The target is YxxD, an antitoxin from Bacillota bacteria. The site explored here takes in helices, strands and loops, including the start of the chain, and mixes hydrophobic and charged side chains.

Target sequence, possibly one domain of the protein: MEVGYGFLKSKVDNINRIMDPESVLDFRLRQYDFEFYPDIEIYNQFEDDKLVFFEANEVALLSIGFAAENKGKIYYYDKEIAPNLVEFLERLMEDDTFYYDLI

Starting nanobody: QVQLQESGGGLVQAGGSLRLSCAASGSLDLILRMGWYRQAPGKQRELVAAIDILDNTDYANSVKGRFTISRDNAANTVYLQMNSLKPEDTAVYYCNVFLLGGDINTYDYWGQGTQVTVSS

Predicted starting complex, target first:
């Protein structure tokens, strides 16, 4: 599967944005577009071993693990919603609400 | 495609120092974590030290206080300063890079390894 940064299709008006590297870093550093992002501080407690990379909908941002024990896993807060990015994207393309039961 | 160039290994007497370098090149989009693992003959590969995109560091207990990991983001290079070396540190040291690629997939890359030998 080949995808890039940007917006994926949604059947339910989700945002489904894969953030480019600059946006990922700006989010983590609370810079520019993310300096005053609503409720961004909620993510502070989850960012020691995960990096926000995906805007799912108006309220949900998803992250990817980078520590030894969680490398590549996809999360909402500290809840694992997919075991890796490929499976996350495959499930998302089939049904972009697949993780709603998990969050 | 990513290439890793390791350097800095060799033979050193106990109590001595070495500095390992690993330069990453190619399609590097977003490097999430870099580090060093080591493997002695007949043993499993073990983490030595790692540094992530936020500069958080992780060290094996056996090297804490003696080894220091650092990185140069502009050169996409990670360094391992190894001080107070002991014969038990003798191993092949492998550079490891975990990254998020431009095809939005994750990759684990490994170097070919560099030998470190600490004589008594």
């Amino acid at each position: 599967m080949e995808v890039g940064y940007g917006f994926l299709k949604s059947k339910v008006d989700n945002i489904n944005r894969i953030m480019d590297p600059e946006s990922v870093l700006d989010f983590r550093l609370r810079q520019y577009d993310f300096e005053f992002y609503p409720d961004i501080e909620i993510y502070n407690q989850f960012e020691d071993d995960k990096l926000v990379f995906f805007e799912a909908n108006e309220v949900a941002l998803l992250s990817i693990g980078f520590a030894a024990e969680n490398k590549g896993k996809i999360y909402y807060y500290d809840k694992e919603i997919a075991p890796n990015l490929v499976e996350f994207l495959e499930r998302l393309m089939e049904d972009d609400t697949f993780y709603y039961d998990l969050i | 495609q990513v290439q890793l160039q390791e350097s800095g290994g060799g033979l050193v007497q106990a109590g001595g120092s070495l500095r390992l370098s690993c330069a990453a090149s190619g399609s590097l989009d977003l490097i999430l974590r870099m580090g060093w693992y080591r493997q002695a003959p007949g043993k499993q590969r073990e983490l030595v030290a790692a540094i992530d995109i936020l500069d958080n560091t992780d060290y094996a207990n056996s090297v804490k206080g003696r080894f220091t990991i650092s990185r140069d983001n502009a050169a996409n290079t990670v360094y391992l300063q190894m001080n107070s070396l002991k014969p038990e540190d003798t191993a092949v040291y492998y550079c490891n890079v975990f990254l998020l690629g431009g095809d939005i997939n994750t990759y684990d890359y490994w170097g070919q390894g560099t030998q470190v030998t600490v004589s008594s």

Every structure and binding effect below was computed, not measured. Numbering runs sequentially along each chain, without an antibody scheme, and residues belong to the nanobody unless marked as the target's. Each design was built on and compared with the best so far, called the reference. The starting nanobody had no reliable pose on the target.

The first design combined Arg33Asn in CDR1 with Ile53Val in CDR2, and the predicted binding verdict was strongly favorable. A defined pose appeared, with Asn33 hydrogen bonding to the backbone of target Phe66 and Val53 grazing target Leu51. A short amide may fit against that backbone more easily than a long, charged arginine, though the two changes share the credit. This became the reference.

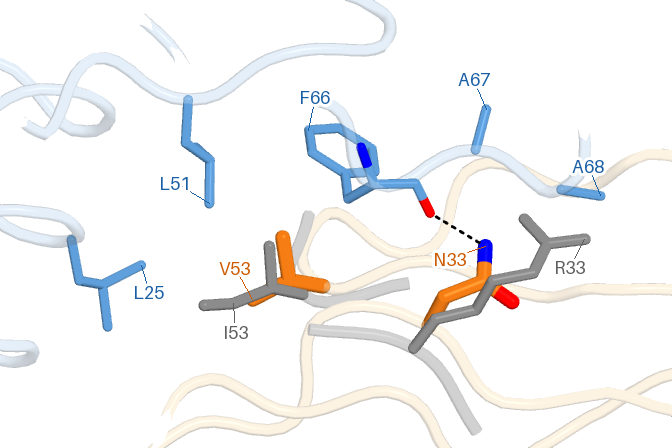
Arg33Asn and Ile53Val near target Leu51 and Phe66, with old side chains gray, new ones orange and target residues blue. Each close-up shows one of several predicted models, with close polar atoms joined by dashes; the description keeps to bonds found in a majority of the models.

Next came Asp52Met in CDR2 and Asp103Ser in CDR3, which kept predicted binding about steady. Methionine added target Ala67 to the aspartate's contact with target Phe66, while serine only skimmed the target's N-terminus. Leu100 lost touch with target Pro21, perhaps offsetting any gain. The reference stayed.

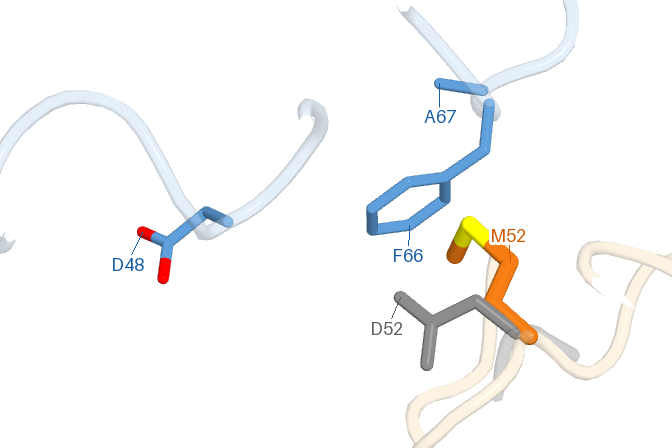
Asp52Met beside target Asp48, Phe66 and Ala67.

The Ile31Val, Asp103Ser and Asn105Tyr variant was predicted to be better able to bind, and became the reference. Asn105 had only brushed the target. Tyr105 lay against target Tyr5, Ile18 and Leu85 and hydrogen bonded to the backbone of target Met19, and both it and Ser103 made backbone hydrogen bonds with target Val3. An aromatic ring plausibly suits this greasy patch and helps hold CDR3 against the N-terminus. Position 31 made no lasting contact either way.

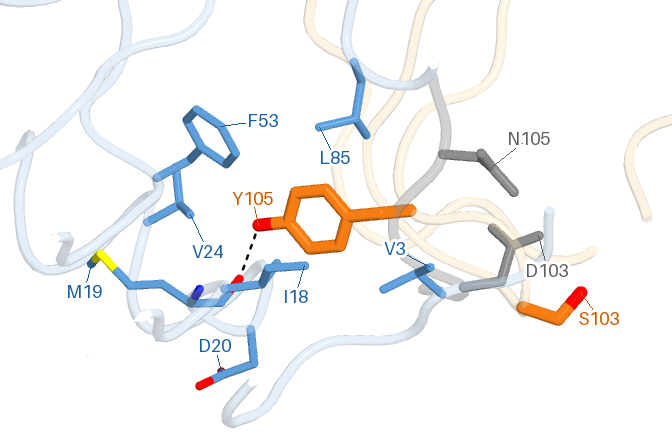
Asn105Tyr and Asp103Ser with target Val3, Ile18, Met19 and Leu85.

As far as predicted binding went, Asp29Trp, Leu54Gln and Phe98Tyr were highly detrimental, leaving no reliable pose. Asp29 had touched target Pro21, Leu54 had reached target Arg28, Asp48 and Phe66, and Phe98 had nestled among target Ile64, Phe66, Lys71 and Gly72. The added hydroxyl or the bulky tryptophan may have lacked room.

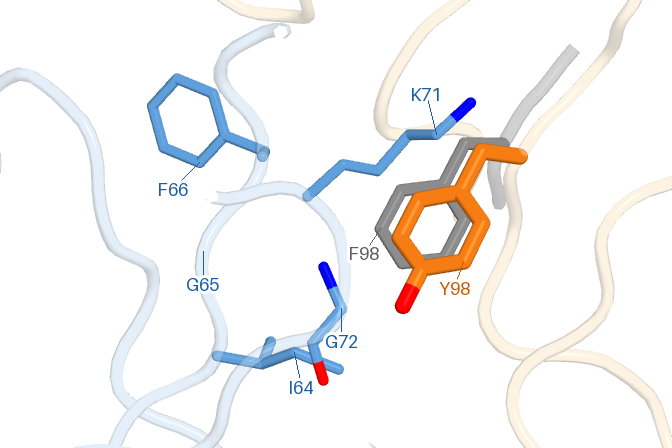
Phe98Tyr among target Ile64, Phe66, Lys71 and Gly72.

For Leu32Tyr, Asp52Tyr and Tyr105Lys, the computed verdict was strongly unfavorable, again without a settled pose. Leu32 in CDR1 had rested on target Leu51 and Phe66, and Asp52 also bordered that phenylalanine. Two new rings could crowd it, while lysine would bring a charge to Tyr105's hydrophobic patch.

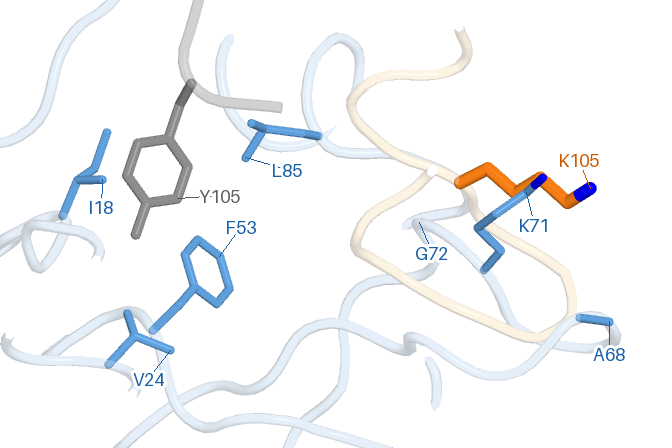
Tyr105Lys overlaid on the reference pose, with target Ile18, Phe53 and Leu85.

In the following design, Asp52Met, Leu54Glu and Tyr107Glu raised predicted binding, and all were carried forward. Glu54 traded leucine's nonpolar contacts for a salt bridge with target Arg28, a natural charge pairing, and Met52 again reached target Ala67. Position 107 stayed clear of the target, but its neighbors Thr106 and Asp108 gained contacts with target Ile64 and Lys71, respectively.

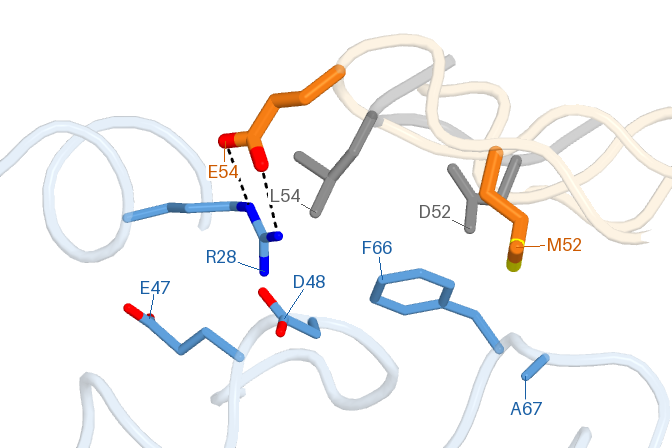
Leu54Glu and Asp52Met with target Arg28, Phe66 and Ala67.

Leu32Phe, Phe98Ala and Tyr105Glu were predicted to leave the nanobody far less able to bind, and no dependable pose emerged. Three hydrophobic contact points changed at once. Alanine is probably too small to replace Phe98 against target Phe66 and Lys71, and glutamate is a poor match for the patch around target Ile18, Phe53 and Leu85.

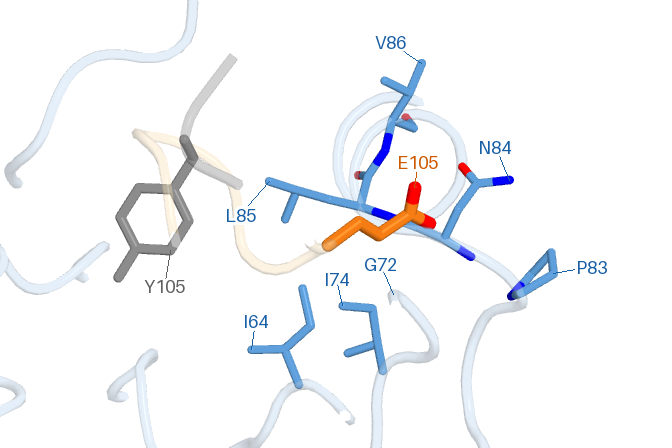
Tyr105Glu overlaid on the reference pose, with target Ile64, Leu85 and Val86.

In the model, Leu32Met, Asp58Tyr and Phe98Lys were highly detrimental and left the pose uncertain. Removing Asp58 should have eased repulsion from nearby target Glu69. Any such benefit may have been swamped by replacing the Phe98 ring with a positive charge beside target Lys71, or by reshaping Leu32.

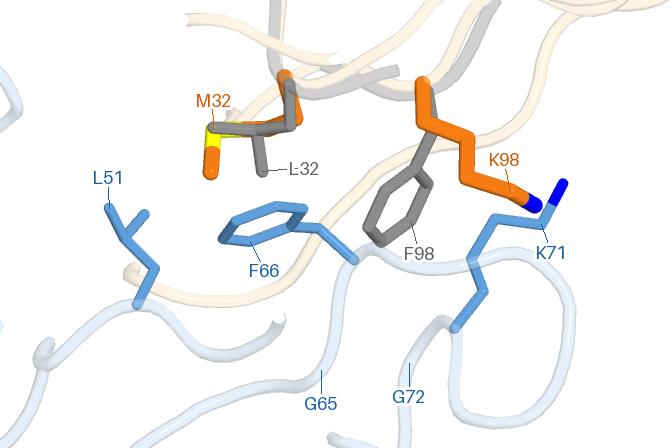
Phe98Lys and Leu32Met overlaid on the reference pose, with target Leu51, Phe66 and Lys71.

Looking at Asn33Tyr, Tyr105Thr and Glu107Pro, the predicted verdict was strongly unfavorable. Tyr33 touched target Ala67, Ala68 and Lys71 but gave up the hydrogen bond to target Phe66. Thr105 reached only target Met1 and Val3, abandoning most of the tyrosine's patch, and Ser103 lost its backbone bond. Pro107 made no steady contact. The new contacts apparently could not replace the old ones.

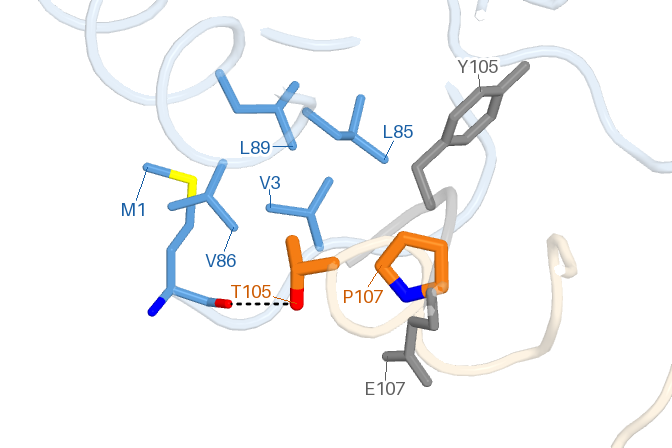
Tyr105Thr and Glu107Pro near target Met1, Val3 and Leu85, with the reference overlaid on the new pose.

Phe98Leu with Ser103Asn sharply lowered predicted binding, and no clear pose remained. Leucine is hydrophobic but may not match a flat ring against target Phe66 and Lys71. Ser103 had bonded to target Val3 through its backbone, which asparagine could do in principle, though a different side chain can alter a loop's shape.

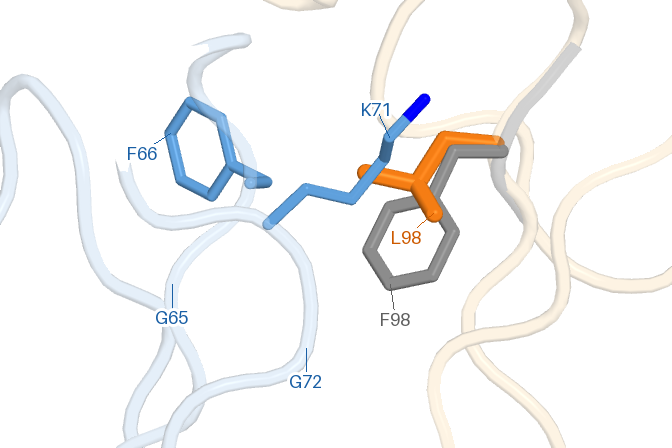
Phe98Leu overlaid on the reference pose, with target Phe66, Lys71 and Gly72.

The Leu32Phe and Asp108Ser variant was expected to be much less able to bind, and could not be placed reliably. Serine cannot supply Asp108's salt bridge to target Lys71, and phenylalanine may be too bulky for Leu32's place against target Leu51 and Phe66. Either could account for the loss.

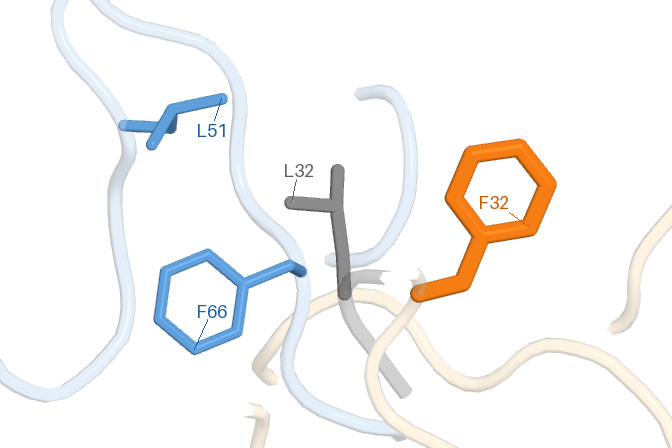
Leu32Phe overlaid on the reference pose, with target Leu51 and Phe66.

For predicted binding, Asn33His with Asn96Val was detrimental. Histidine preserved the hydrogen bond to the target Phe66 backbone and added contacts with target Ala68 and Lys71. Valine, with no polar group on its side chain, lost Asn96's hydrogen bond to that lysine. Phe98, Leu100 and Ser103 also lost contacts, suggesting that CDR3 had shifted.

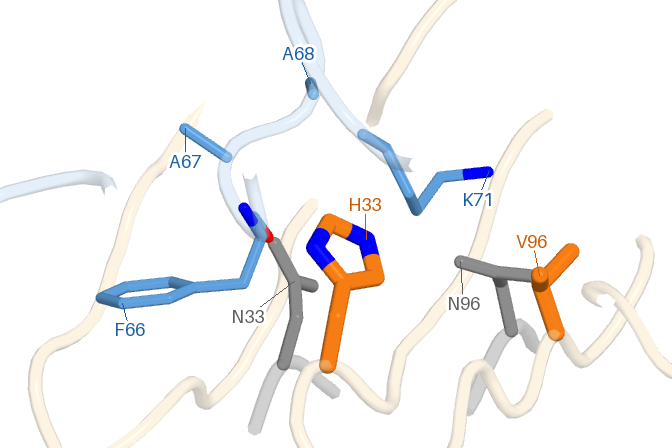
Asn33His and Asn96Val with target Phe66, Ala68 and Lys71.

With Leu32Arg and Asn56Tyr, the computed verdict was strongly unfavorable, and the pose became unreliable. Asn56 in CDR2 had only grazed target Asp48, so the likelier cause was the charged arginine facing hydrophobic target Leu51 and Phe66.

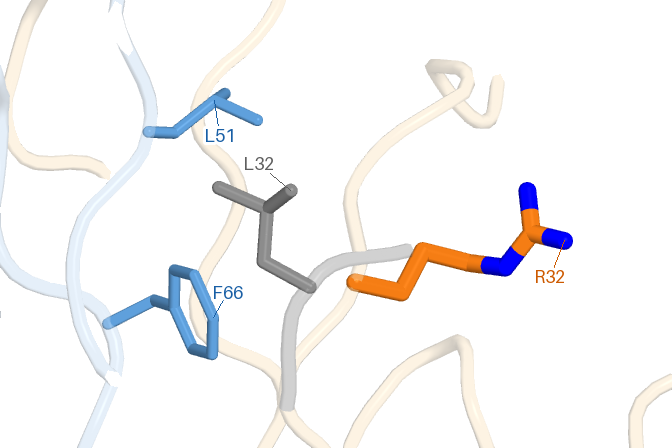
Leu32Arg overlaid on the reference pose, with target Leu51 and Phe66.

Leu100Lys and Gly101Leu lowered predicted binding steeply, leaving no trustworthy pose. Leu100 had covered target Pro21 and Val24, a nonpolar helical surface ill suited to lysine. Gly101 had scarcely met target Tyr5, but glycine may give CDR3 a turn that leucine cannot adopt.

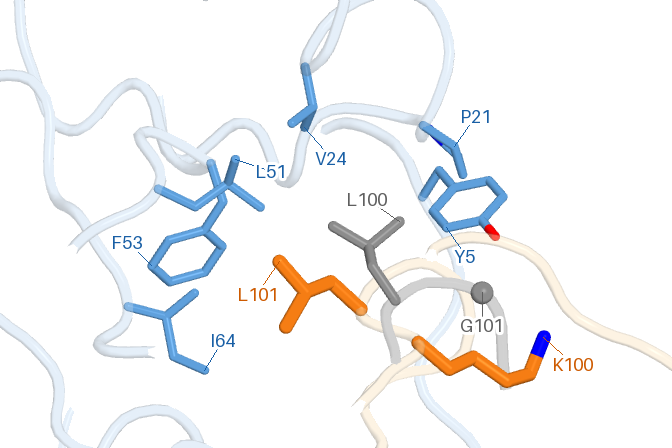
Gly101Leu and Leu100Lys overlaid on the reference pose, with target Tyr5, Pro21 and Val24.

Asn33Val and Glu54Asp were predicted to leave the nanobody far less able to bind, with no well-defined pose. Valine's side chain cannot hydrogen bond to the target Phe66 backbone. Aspartate keeps glutamate's charge but is a carbon shorter, and may have fallen short of target Arg28.

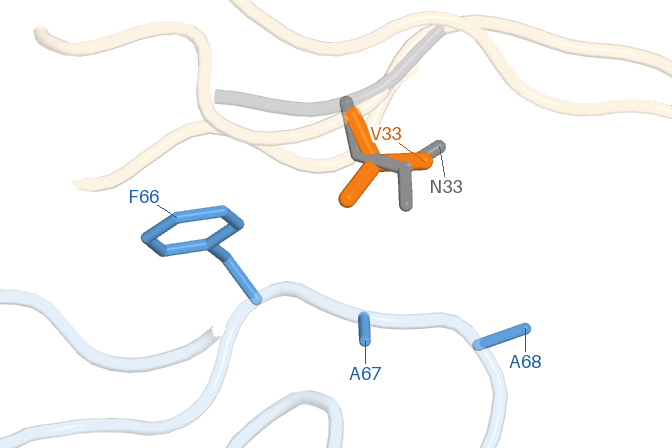
Asn33Val overlaid on the reference pose, with target Phe66, Ala67 and Ala68.

As for Glu54Gln and Leu99Tyr, the pair was computed to be beneficial and became the reference. Gln54 replaced the salt bridge with a hydrogen bond to target Arg28 and also lay against it, so a negative charge was evidently not required. Asp29 regained its contact with target Pro21. Neither residue at 99 held a steady target contact, so the contacts do not reveal its role.

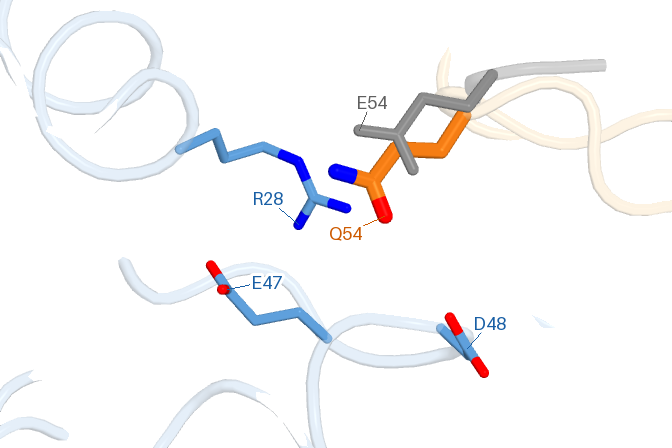
Glu54Gln with target Arg28, Glu47 and Asp48.

Looking at Ser103Asp, Ile104Tyr and Tyr105Thr, the predicted verdict was strongly unfavorable. Tyr104 extended isoleucine's contact with target Val3 to target Gly4, Tyr5 and Ile18. However, Thr105 made no steady contact, and Asp103 lost the backbone bond to target Val3. Moving the ring one position along apparently did not substitute for Tyr105.

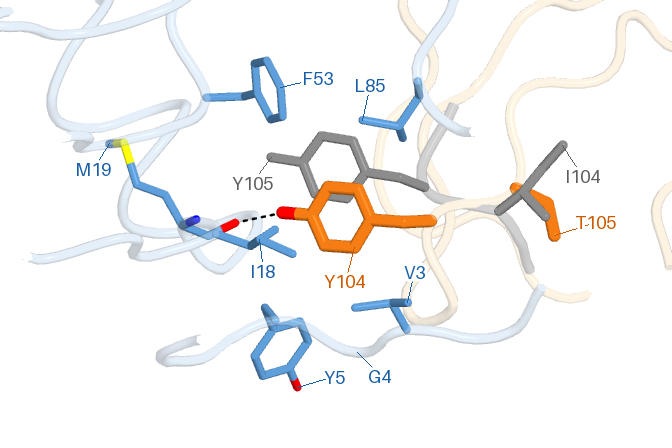
Ile104Tyr and Tyr105Thr with target Val3, Tyr5, Ile18 and Leu85.

Val53Ile, Gln54Leu and Tyr105Asn greatly lowered predicted binding. Ile53 added target Leu51 to valine's contact with target Phe66, but Leu54 touched target Arg28 without a hydrogen bond, and Asn105 left the hydrophobic patch. Leu100 also came away from target Pro21 and Val24. Since an earlier reference had tolerated Leu54, the missing tyrosine seems the likelier cause.

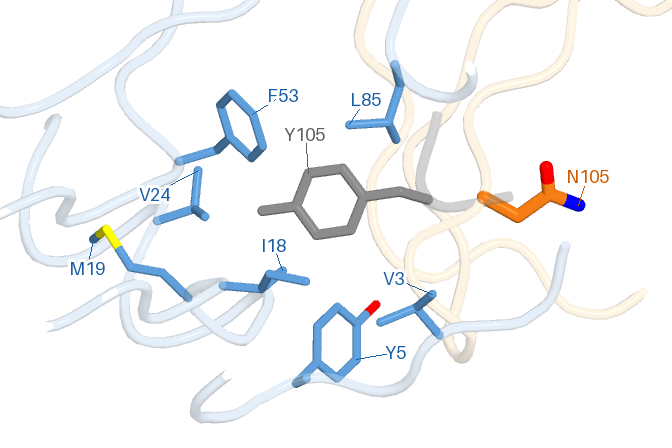
Tyr105Asn with target Val3, Tyr5, Ile18, Phe53 and Leu85.

The best design overall was the one that introduced Glu54Gln and Leu99Tyr. It had a confidently modelled interface and was predicted to bind far better than the start, from which it differed by Ile31Val, Arg33Asn, Asp52Met, Ile53Val, Leu54Gln, Leu99Tyr, Asp103Ser, Asn105Tyr and Tyr107Glu.

Its sequence: QVQLQESGGGLVQAGGSLRLSCAASGSLDLVLNMGWYRQAPGKQRELVAAIMVQDNTDYANSVKGRFTISRDNAANTVYLQMNSLKPEDTAVYYCNVFYLGGSIYTEDYWGQGTQVTVSS

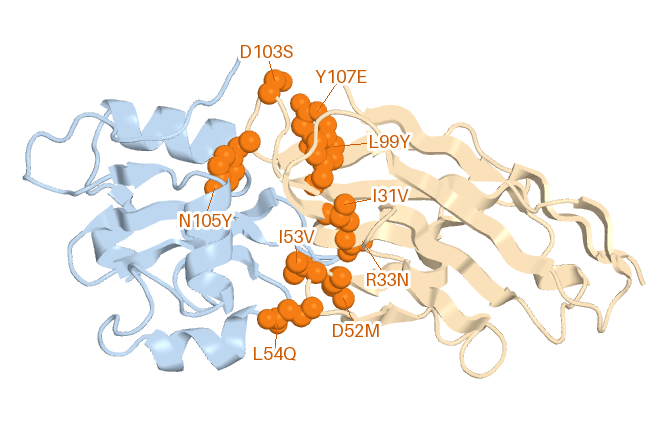
The final complex, with the target pale blue, the nanobody pale orange and side chains that differ from the start as orange spheres.

Changes always came in groups, so the lessons for single positions are inferences. The predictions favor hydrophobic cover in three places: Leu32, Met52, Val53 and Phe98 around target Phe66, Leu100 on target Pro21 and Val24, and Tyr105 across target Val3, Tyr5, Ile18, Phe53 and Leu85. They also favor well-placed polar partners: Asn33 for the target Phe66 backbone, Ser103 for the target Val3 backbone, glutamine or glutamate at 54 for target Arg28, and Asn96 and Asp108 for target Lys71.

They argue against charges at the hydrophobic positions 32, 98, 100 and 105, extra bulk at 32, and small polar residues at 105. Every design that replaced Leu32, Phe98 or Tyr105 was predicted to bind far worse, even with conservative substitutes, so those are the side chains to keep first.